User: How does this starting minibinder sit on its target, a co-chaperone DjlA N-terminal domain-containing protein?
Target: MSVMHQVEILRAACCVAGIDGDTTDRERRLLTHLADQIGVGQASLQAMIDRAERDKSFCDEQFLLLKTRPDKTLGILLKVALADRKLGDDECQVLQQFAERLGLAAERFRGVLEQAKREIESRRKGAD
Starting binder: PFPSFTRRRLRIALILLLIILASAATGKPFPLDELDEEEQDLMMRLLEFMPDDSDDPEFYRRMLRELRRRRQ

Structure prediction before any mutation:
Amino acid sequence: MSVMHQVEILRAACCVAGIDGDTTDRERRLLTHLADQIGVGQASLQAMIDRAERDKSFCDEQFLLLKTRPDKTLGILLKVALADRKLGDDECQVLQQFAERLGLAAERFRGVLEQAKREIESRRKGAD
Amino acid sequence: PFPSFTRRRLRIALILLLIILASAATGKPFPLDELDEEEQDLMMRLLEFMPDDSDDPEFYRRMLRELRRRRQ
């Protein structure tokens, strides 16, 4: 696996953490461990964090570079959300806004959501 | 204003997903002892739903087994 691919993953993680313009201490700790794992120095990591907090166009580019297909990424997140309980309207709006940032149309979001619901309901019926 | 719990969980889940992908790409274990209980819970759920069509699906299964073992 190339070092450039690994650095792209770190940049995407920095953008997720900095999406609101402020990277929390918890997120900094996770990013530090990720940077250490792939061999990126702390000065380079700090520069990525700073850019992710200030430069919205940088982050829009990095979200489009996520390794998994946008529908696969969203499907995993929706199943994680649904596994605990019903998805509330506010939670659904947050995930739909995220789907829009990944480039998914509202119709496609609904399709991914319905598939995730079917998969979770199938697991519940199997457990009965 | 503070993000909602759902927005905060989404951010953490995405970062953890990217960590899982980087761990598979490097073949190096992420230091699972550095995760708190919420992070470990989210990582276990993410690993349960990782697709089998990735480059190294057995790596995700090993990671999940190791995390479960440490939680016992």
């Amino acid at each position: 696996m190339s070092v450039m691919h690994q650095v792209e993953i770190l940049r995407a993680a920095c953008c997720v953490a900095g999406i609101d313009g402020d990277t929390t201490d918890r997120e900094r700790r996770l990013l530090t461990h990720l940077a250490d794992q792939i061999g990126v120095g702390q000065a380079s990591l700090q520069a990525m964090i700073d850019r992710a907090e200030r430069d919205k166009s940088f982050c829009d580019e990095q979200f489009l570079l996520l390794k998994t297909r946008p529908d696969k990424t969203l499907g995993i997140l929706l199943k994680v959300a649904l596994a605990d309980r019903k998805l509330g309207d506010d939670e659904c709006q947050v995930l739909q806004q995220f789907a829009e940032r990944l480039g998914l149309a509202a119709e496609r979001f609904r399709g991914v959501l319905e598939q995730a619901k079917r998969e979770i309901e199938s697991r519940r019926k199997g457990a009965d | 204003p503070f993000p909602s719990f759902t927005r905060r969980r989404l951010r953490i889940a995405l970062i953890l997903l990217l960590i899982i992908l980087a761990s598979a790409a490097t073949g190096k274990p992420f230091p699972l002892d550095e995760l708190d209980e919420e992070e470990q819970d989210l990582m276990m759920r993410l690993l349960e739903f990782m697709p089998d069509d990735s480059d190294d699906p057995e790596f995700y299964r090993r990671m999940l087994r190791e995390l479960r073992r440490r939680r016992q």

Advisor: Its first helix lays Leu10, Leu14, Ile15 and Leu18 across a largely nonpolar target surface, while its Arg11 pairs with target Asp20 and Glu27. A loop passes target His33 and Gln37, and the second helix reaches target Arg26 and Val80. All structures here are computer models, and the effects on binding are predicted from them rather than measured.

User: Would Leu14 to Gln with Phe49 to Asp tighten or loosen the grip on the target?

Advisor: Neither, by prediction. Gln14 keeps leucine's contacts with target Val16, Leu77 and Phe98. In the second helix, Asp49 gives up most of the ring's packing and nears the like-charged target Glu119, but a salt bridge to target Arg123 may compensate.

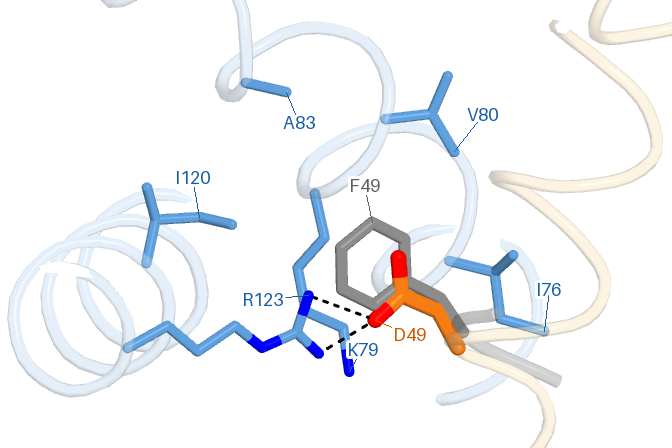
Phe49 to Asp near target Lys79, Val80 and Arg123, with the old side chain gray, the new one orange and target residues blue. Each close-up shows one of several predicted models, with close polar atoms joined by dashes; the description keeps to bonds found in a majority of the models.

User: State whether Arg11 to Glu with Glu34 to Arg is favourable or unfavourable for binding.

Advisor: Neither; it looks neutral in the model. Glu11 trades salt bridges with target Asp20 and Glu27 for like-charge neighbours, though it still touches target Val16 and Ile19. In the loop, Arg34 keeps the backbone hydrogen bond to target Arg29 but leaves target His33. The contacts don't explain this tolerance.

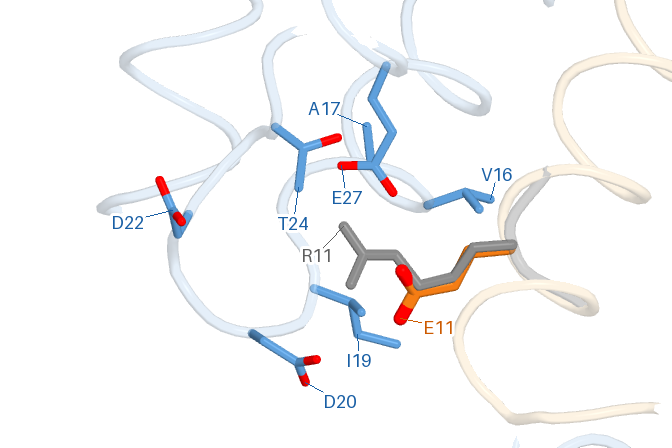
Arg11 to Glu beside target Val16, Ile19, Asp20 and Glu27.

User: Up, down, or flat: binding after Arg11 to Ile, Glu39 to Leu and Met50 to Phe?

Advisor: Down, as predicted by the model. Phe50 gains packing against target Ile76, but Ile11 loses arginine's polar contacts and Leu39 loses salt bridges to target Arg26 and Arg29. Since the previous round tolerates losing Arg11, position 39 is a plausible cause.

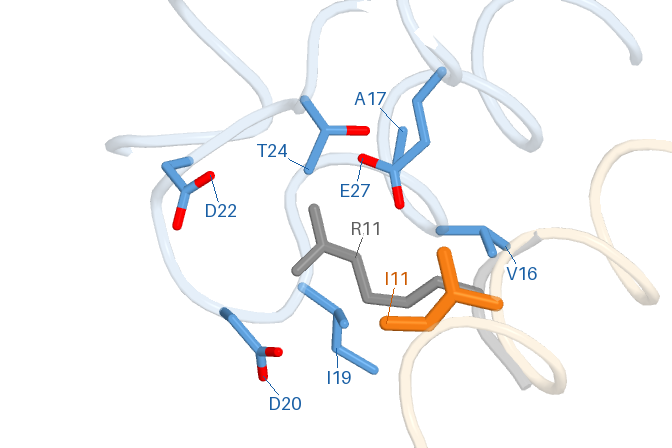
Arg11 to Ile near target Val16, Ile19, Asp20 and Glu27.

User: Would Leu10 to Glu with Leu17 to Val tighten or loosen the grip?

Advisor: Loosen it, the model says. Leu10 rests against target Val94 and Phe98, whereas Glu10 meets only target Leu95, and a charge probably suits this oily patch poorly. Binder position 17 only grazes the target either way.

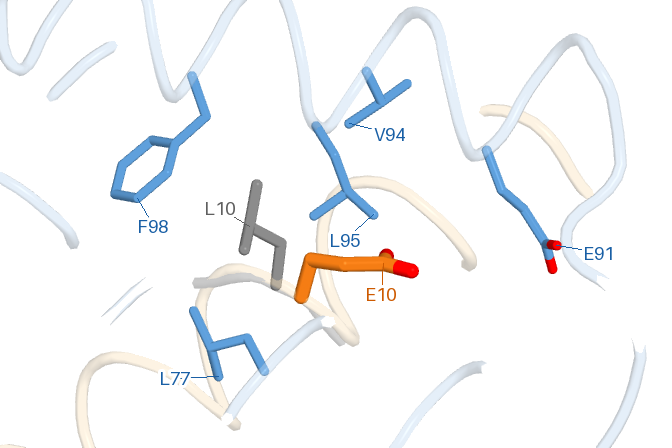
Leu10 to Glu among target Val94, Leu95 and Phe98.

User: Is Arg11 to His with Ile12 to Met favourable or unfavourable?

Advisor: Neither; the prediction is neutral. His11 loses the salt bridges yet stays against target Val16 and Ile19. Next door, Met12 touches target Leu30 where isoleucine meets target Arg26.

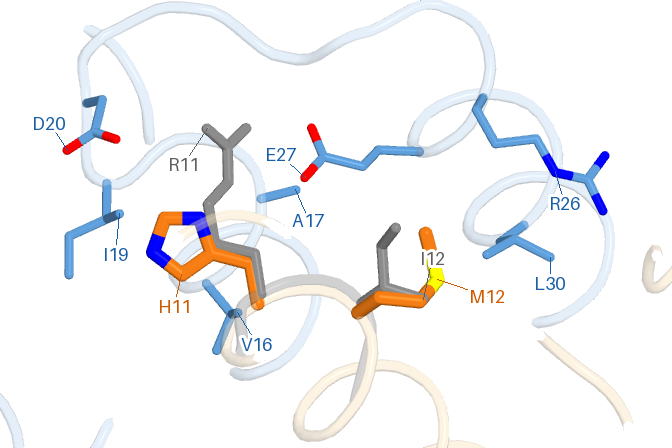
Arg11 to His and Ile12 to Met near target Val16, Ile19, Arg26 and Leu30.

User: Up, down, or flat after Phe5 to Met, Glu34 to Val and Asp36 to Val?

Advisor: Predicted binding goes up, making this the running best. Phe5 has no lasting contact, while Met5 nestles against target Ala81, Glu91 and Leu95, its backbone hydrogen-bonding to that glutamate. Val34 shifts a backbone hydrogen bond from target Arg29 to Arg26, and Val36 gives up a salt bridge to the latter. The flexible methionine may supply a new anchor, though no edit is isolated.

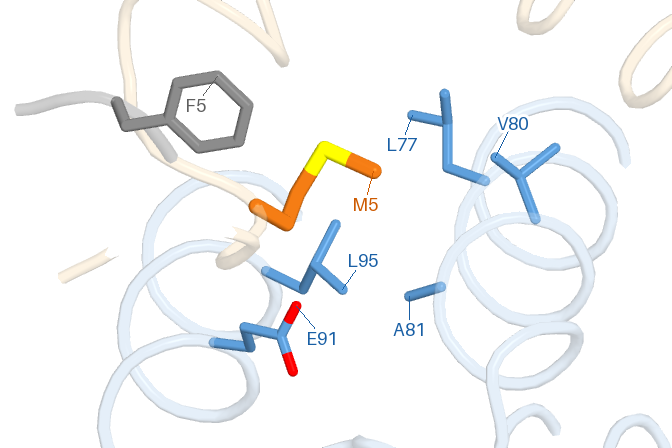
Phe5 to Met near target Ala81, Glu91 and Leu95, with the old binder laid onto the new pose.

User: With those three carried forward, would Ala25 to Ile and Val34 to Thr tighten or loosen the grip?

Advisor: Neither is expected. The larger Ile25 finds only target Met1, as alanine does. Thr34 stays on target His33 but drops the backbone hydrogen bond.

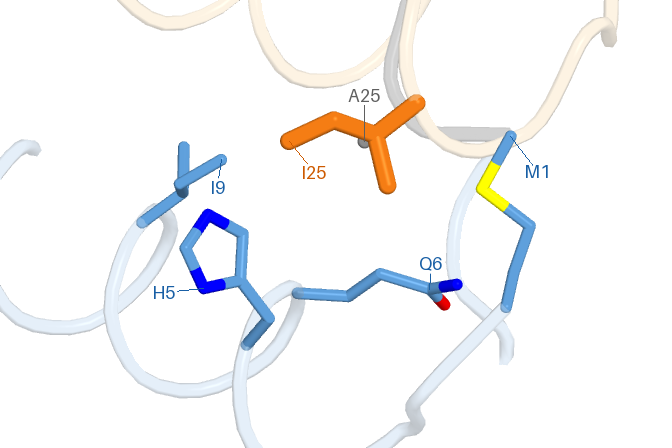
Ala25 to Ile beside target Met1, Gln6 and Ile9.

User: State whether Arg11 to Trp with Pro51 to Asp is favourable or unfavourable.

Advisor: Neither; it computes as level with the running best. Trp11 replaces the salt bridges with a hydrogen bond to target Asp20 and extra packing against target Val94 and Phe98, perhaps an even trade. Asp51 loses proline's contact with target Ile76.

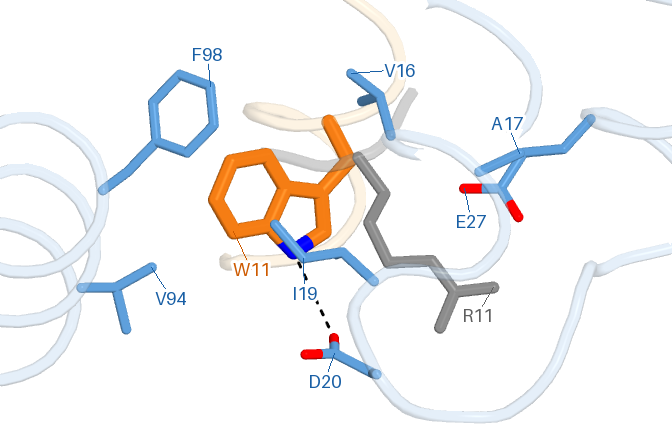
Arg11 to Trp among target Asp20, Val94 and Phe98.

User: Up, down, or flat after Ile19 to Met and Leu42 to Ile?

Advisor: Flat, in the prediction. Met19 keeps target Leu34 and adds target Leu30, while hydrogen bonds to target Gln37 disappear elsewhere. Binder position 42 has little contact to lose.

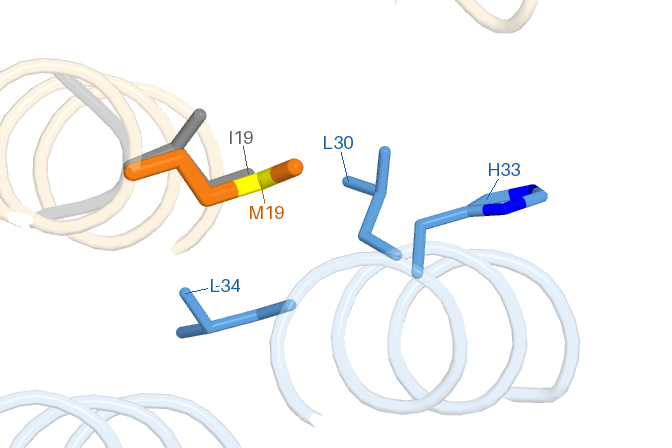
Ile19 to Met beside target Leu30, His33 and Leu34.

User: Would Leu18 to Ile with Glu39 to Trp tighten or loosen the grip?

Advisor: Loosen it greatly, by prediction. Ile18 exchanges target Ile9 for Leu66, and Trp39 puts a bulky ring against target Arg26 in place of a salt bridge. Either the altered branching or the lost charge pair could be responsible.

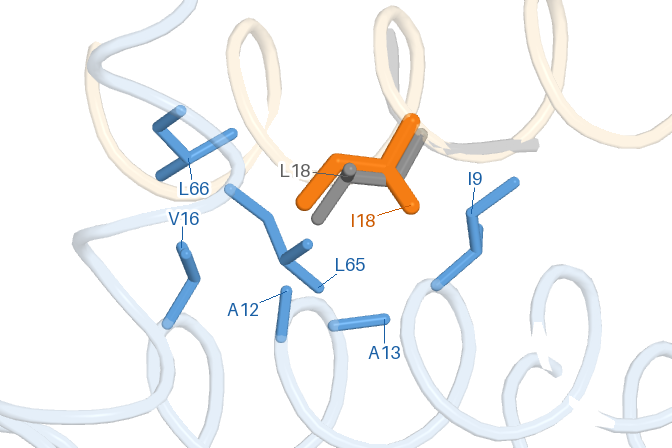
Leu18 to Ile among target Ile9, Ala12, Ala13 and Leu66.

User: Is Phe2 to Pro with Phe30 to Tyr favourable or unfavourable?

Advisor: Favourable in the model, so both edits join the running best. Unlike the unengaged Phe2, Pro2 lies against target Asp84 and makes a backbone hydrogen bond to target Arg85. Tyr30 preserves the ring's contacts with target His33 and Gln37, adds target Leu34, and hydrogen-bonds to the backbone of target Leu30. Either loop edit could account for the gain.

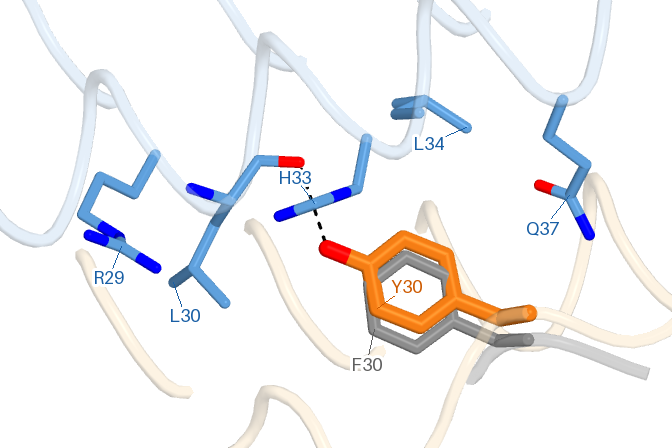
Phe30 to Tyr beside target Leu30, His33, Leu34 and Gln37.

User: Up, down, or flat after Thr26 to Ala and Leu46 to Ala?

Advisor: Computed binding stays flat. Ala26 still touches target Gln6, while Ala46 largely withdraws from target Val80, suggesting that leucine's contact there is dispensable.

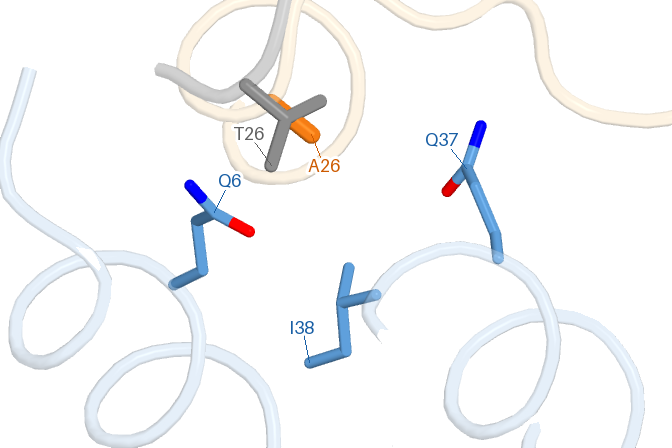
Thr26 to Ala near target Gln6, Gln37 and Ile38.

User: Would Ile12 to Leu with Ile15 to Thr tighten or loosen the grip?

Advisor: It is expected to loosen. Binder position 12 is marginal with either residue, but Ile15 fits among target Val16, Ala17, Glu27 and Leu30. The smaller, polar Thr15 only skims this patch and probably leaves it underfilled.

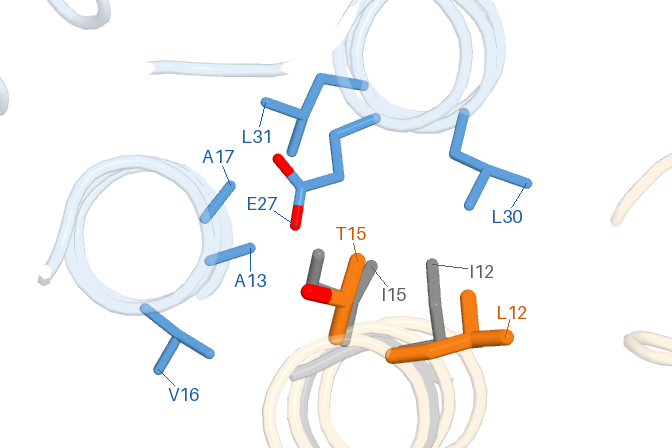
Ile15 to Thr and Ile12 to Leu near target Val16, Ala17, Glu27 and Leu30.

User: State whether Pro1 to Tyr, Pro31 to Gln and Leu35 to Ile are favourable or unfavourable together.

Advisor: Unfavourable, as modelled. Gln31 loses proline's packing against target His33, while binder positions 1 and 35 make at most glancing contact. Proline may also steady the loop, but the contacts explain little.

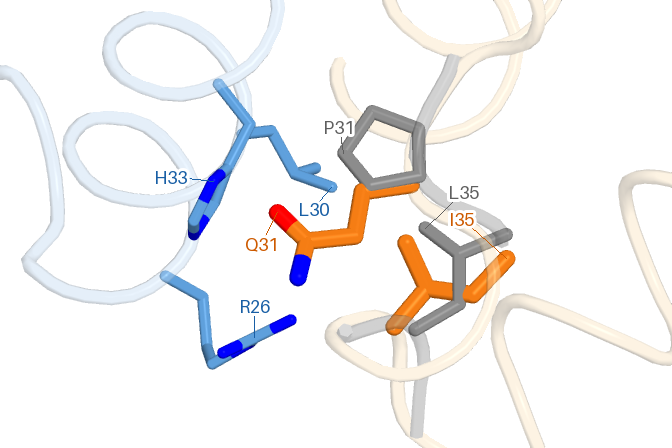
Leu35 to Ile and Pro31 to Gln near target Arg26, Leu30 and His33.

User: Up, down, or flat after Leu46 to Asn and Phe49 to Ile?

Advisor: Down, the model predicts. Phe49 spans target Lys79, Val80, Ala83, Ile120 and Arg123, whereas Ile49 reaches only target Ile76 and Lys79. Asn46 also retreats from target Val80. Each position tolerates an edit in earlier rounds, so the cost may come from weakening both without a compensating salt bridge.

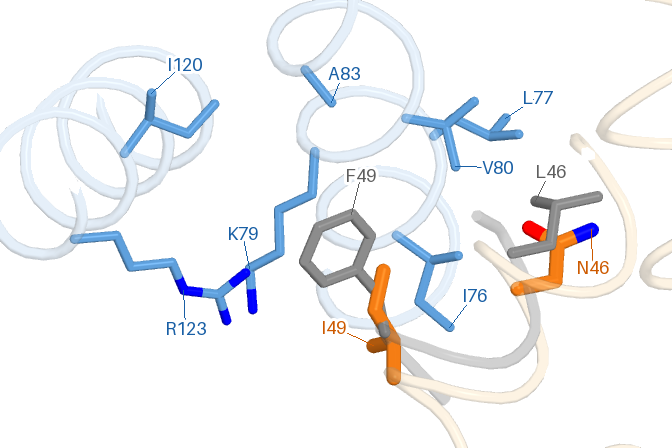
Phe49 to Ile and Leu46 to Asn near target Ile76, Lys79, Val80 and Arg123.

User: Would Ser4 to Tyr with Val36 to Tyr tighten or loosen the grip?

Advisor: Neither, going by the model. Tyr4 meets target Lys86 and Gly88 instead of Glu91, and Tyr36 leans more fully on target Arg26. Binder Met5 also loses target Glu91, possibly cancelling the gains.

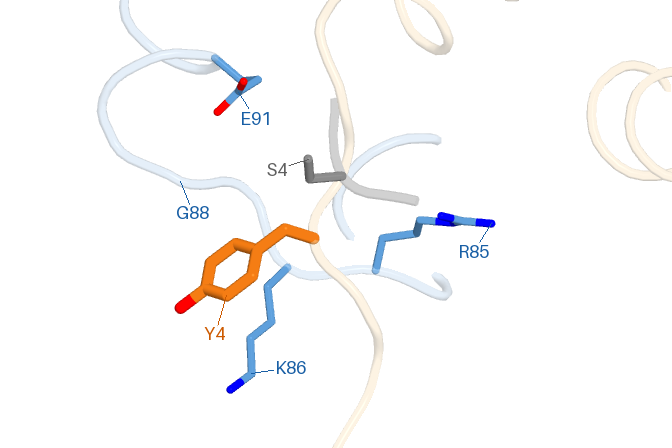
Ser4 to Tyr beside target Lys86, Gly88 and Glu91.

User: Is Leu10 to Thr with Glu39 to Ile favourable or unfavourable?

Advisor: Strongly unfavourable, by prediction. The binder cannot be placed reliably, so its new contacts are unknown. The edits remove a leucine that touches target Leu77, Val94 and Phe98, and the acid that pairs with target Arg26.

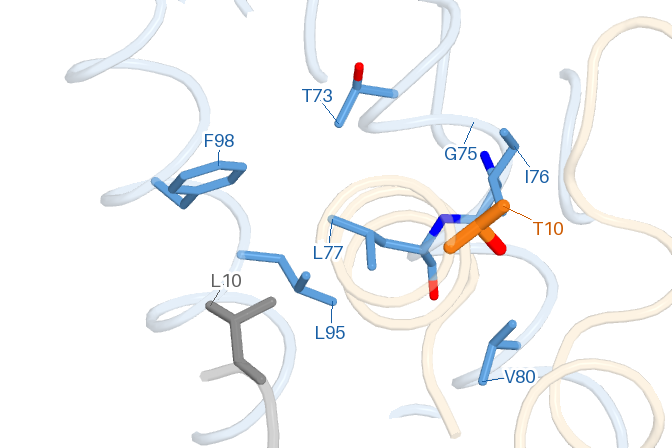
Leu10 to Thr near target Leu77, Leu95 and Phe98, with the variant laid onto the earlier design's pose.

User: Up, down, or flat after Leu35 to Trp and Glu39 to Ile?

Advisor: Sharply down in predicted binding, again with no trustworthy placement. Leu35 only brushes target Arg26 and Leu30, though tryptophan might crowd them. The shared edit points to the loss of binder Glu39, without isolating it.

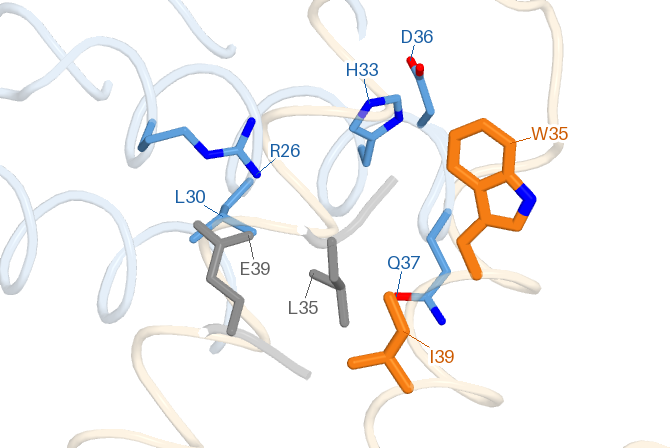
Leu35 to Trp and Glu39 to Ile near target Arg26, Leu30 and His33, with the variant laid onto the earlier design's pose.

User: Which design is best overall?

Advisor: The one carrying Phe2 to Pro, Phe5 to Met, Phe30 to Tyr, Glu34 to Val and Asp36 to Val. It is predicted to bind better than the start, with a confidently modelled interface.
Final binder: PPPSMTRRRLRIALILLLIILASAATGKPYPLDVLVEEEQDLMMRLLEFMPDDSDDPEFYRRMLRELRRRRQ

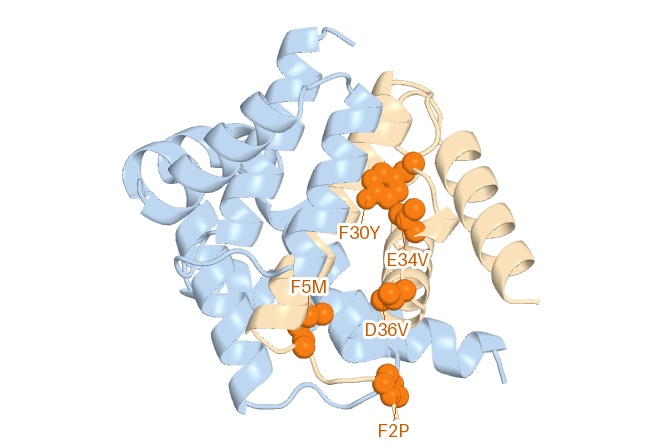
The final complex, with the target pale blue, the binder pale orange and side chains that differ from the start as orange spheres.

User: What does this target want from a binder?

Advisor: The predictions favour a nonpolar face on the first helix, especially Leu10 against target Val94 and Phe98, and Ile15 against target Val16 and Leu30, with Leu18 probably worth keeping. They also favour engaged loops: Pro2 by target Asp84, Met5 by target Leu95, and Tyr30 and Pro31 by target His33. On the second helix, they favour the acidic Glu39 opposite target Arg26; every variant replacing it fares worse, though always alongside other edits.

Binder position 11 accepts varied side chains despite arginine's salt bridges. The changes to avoid appear to be polar residues at binder positions 10 and 15, nonpolar ones at 39, and thinning the packing at 46 and 49 together.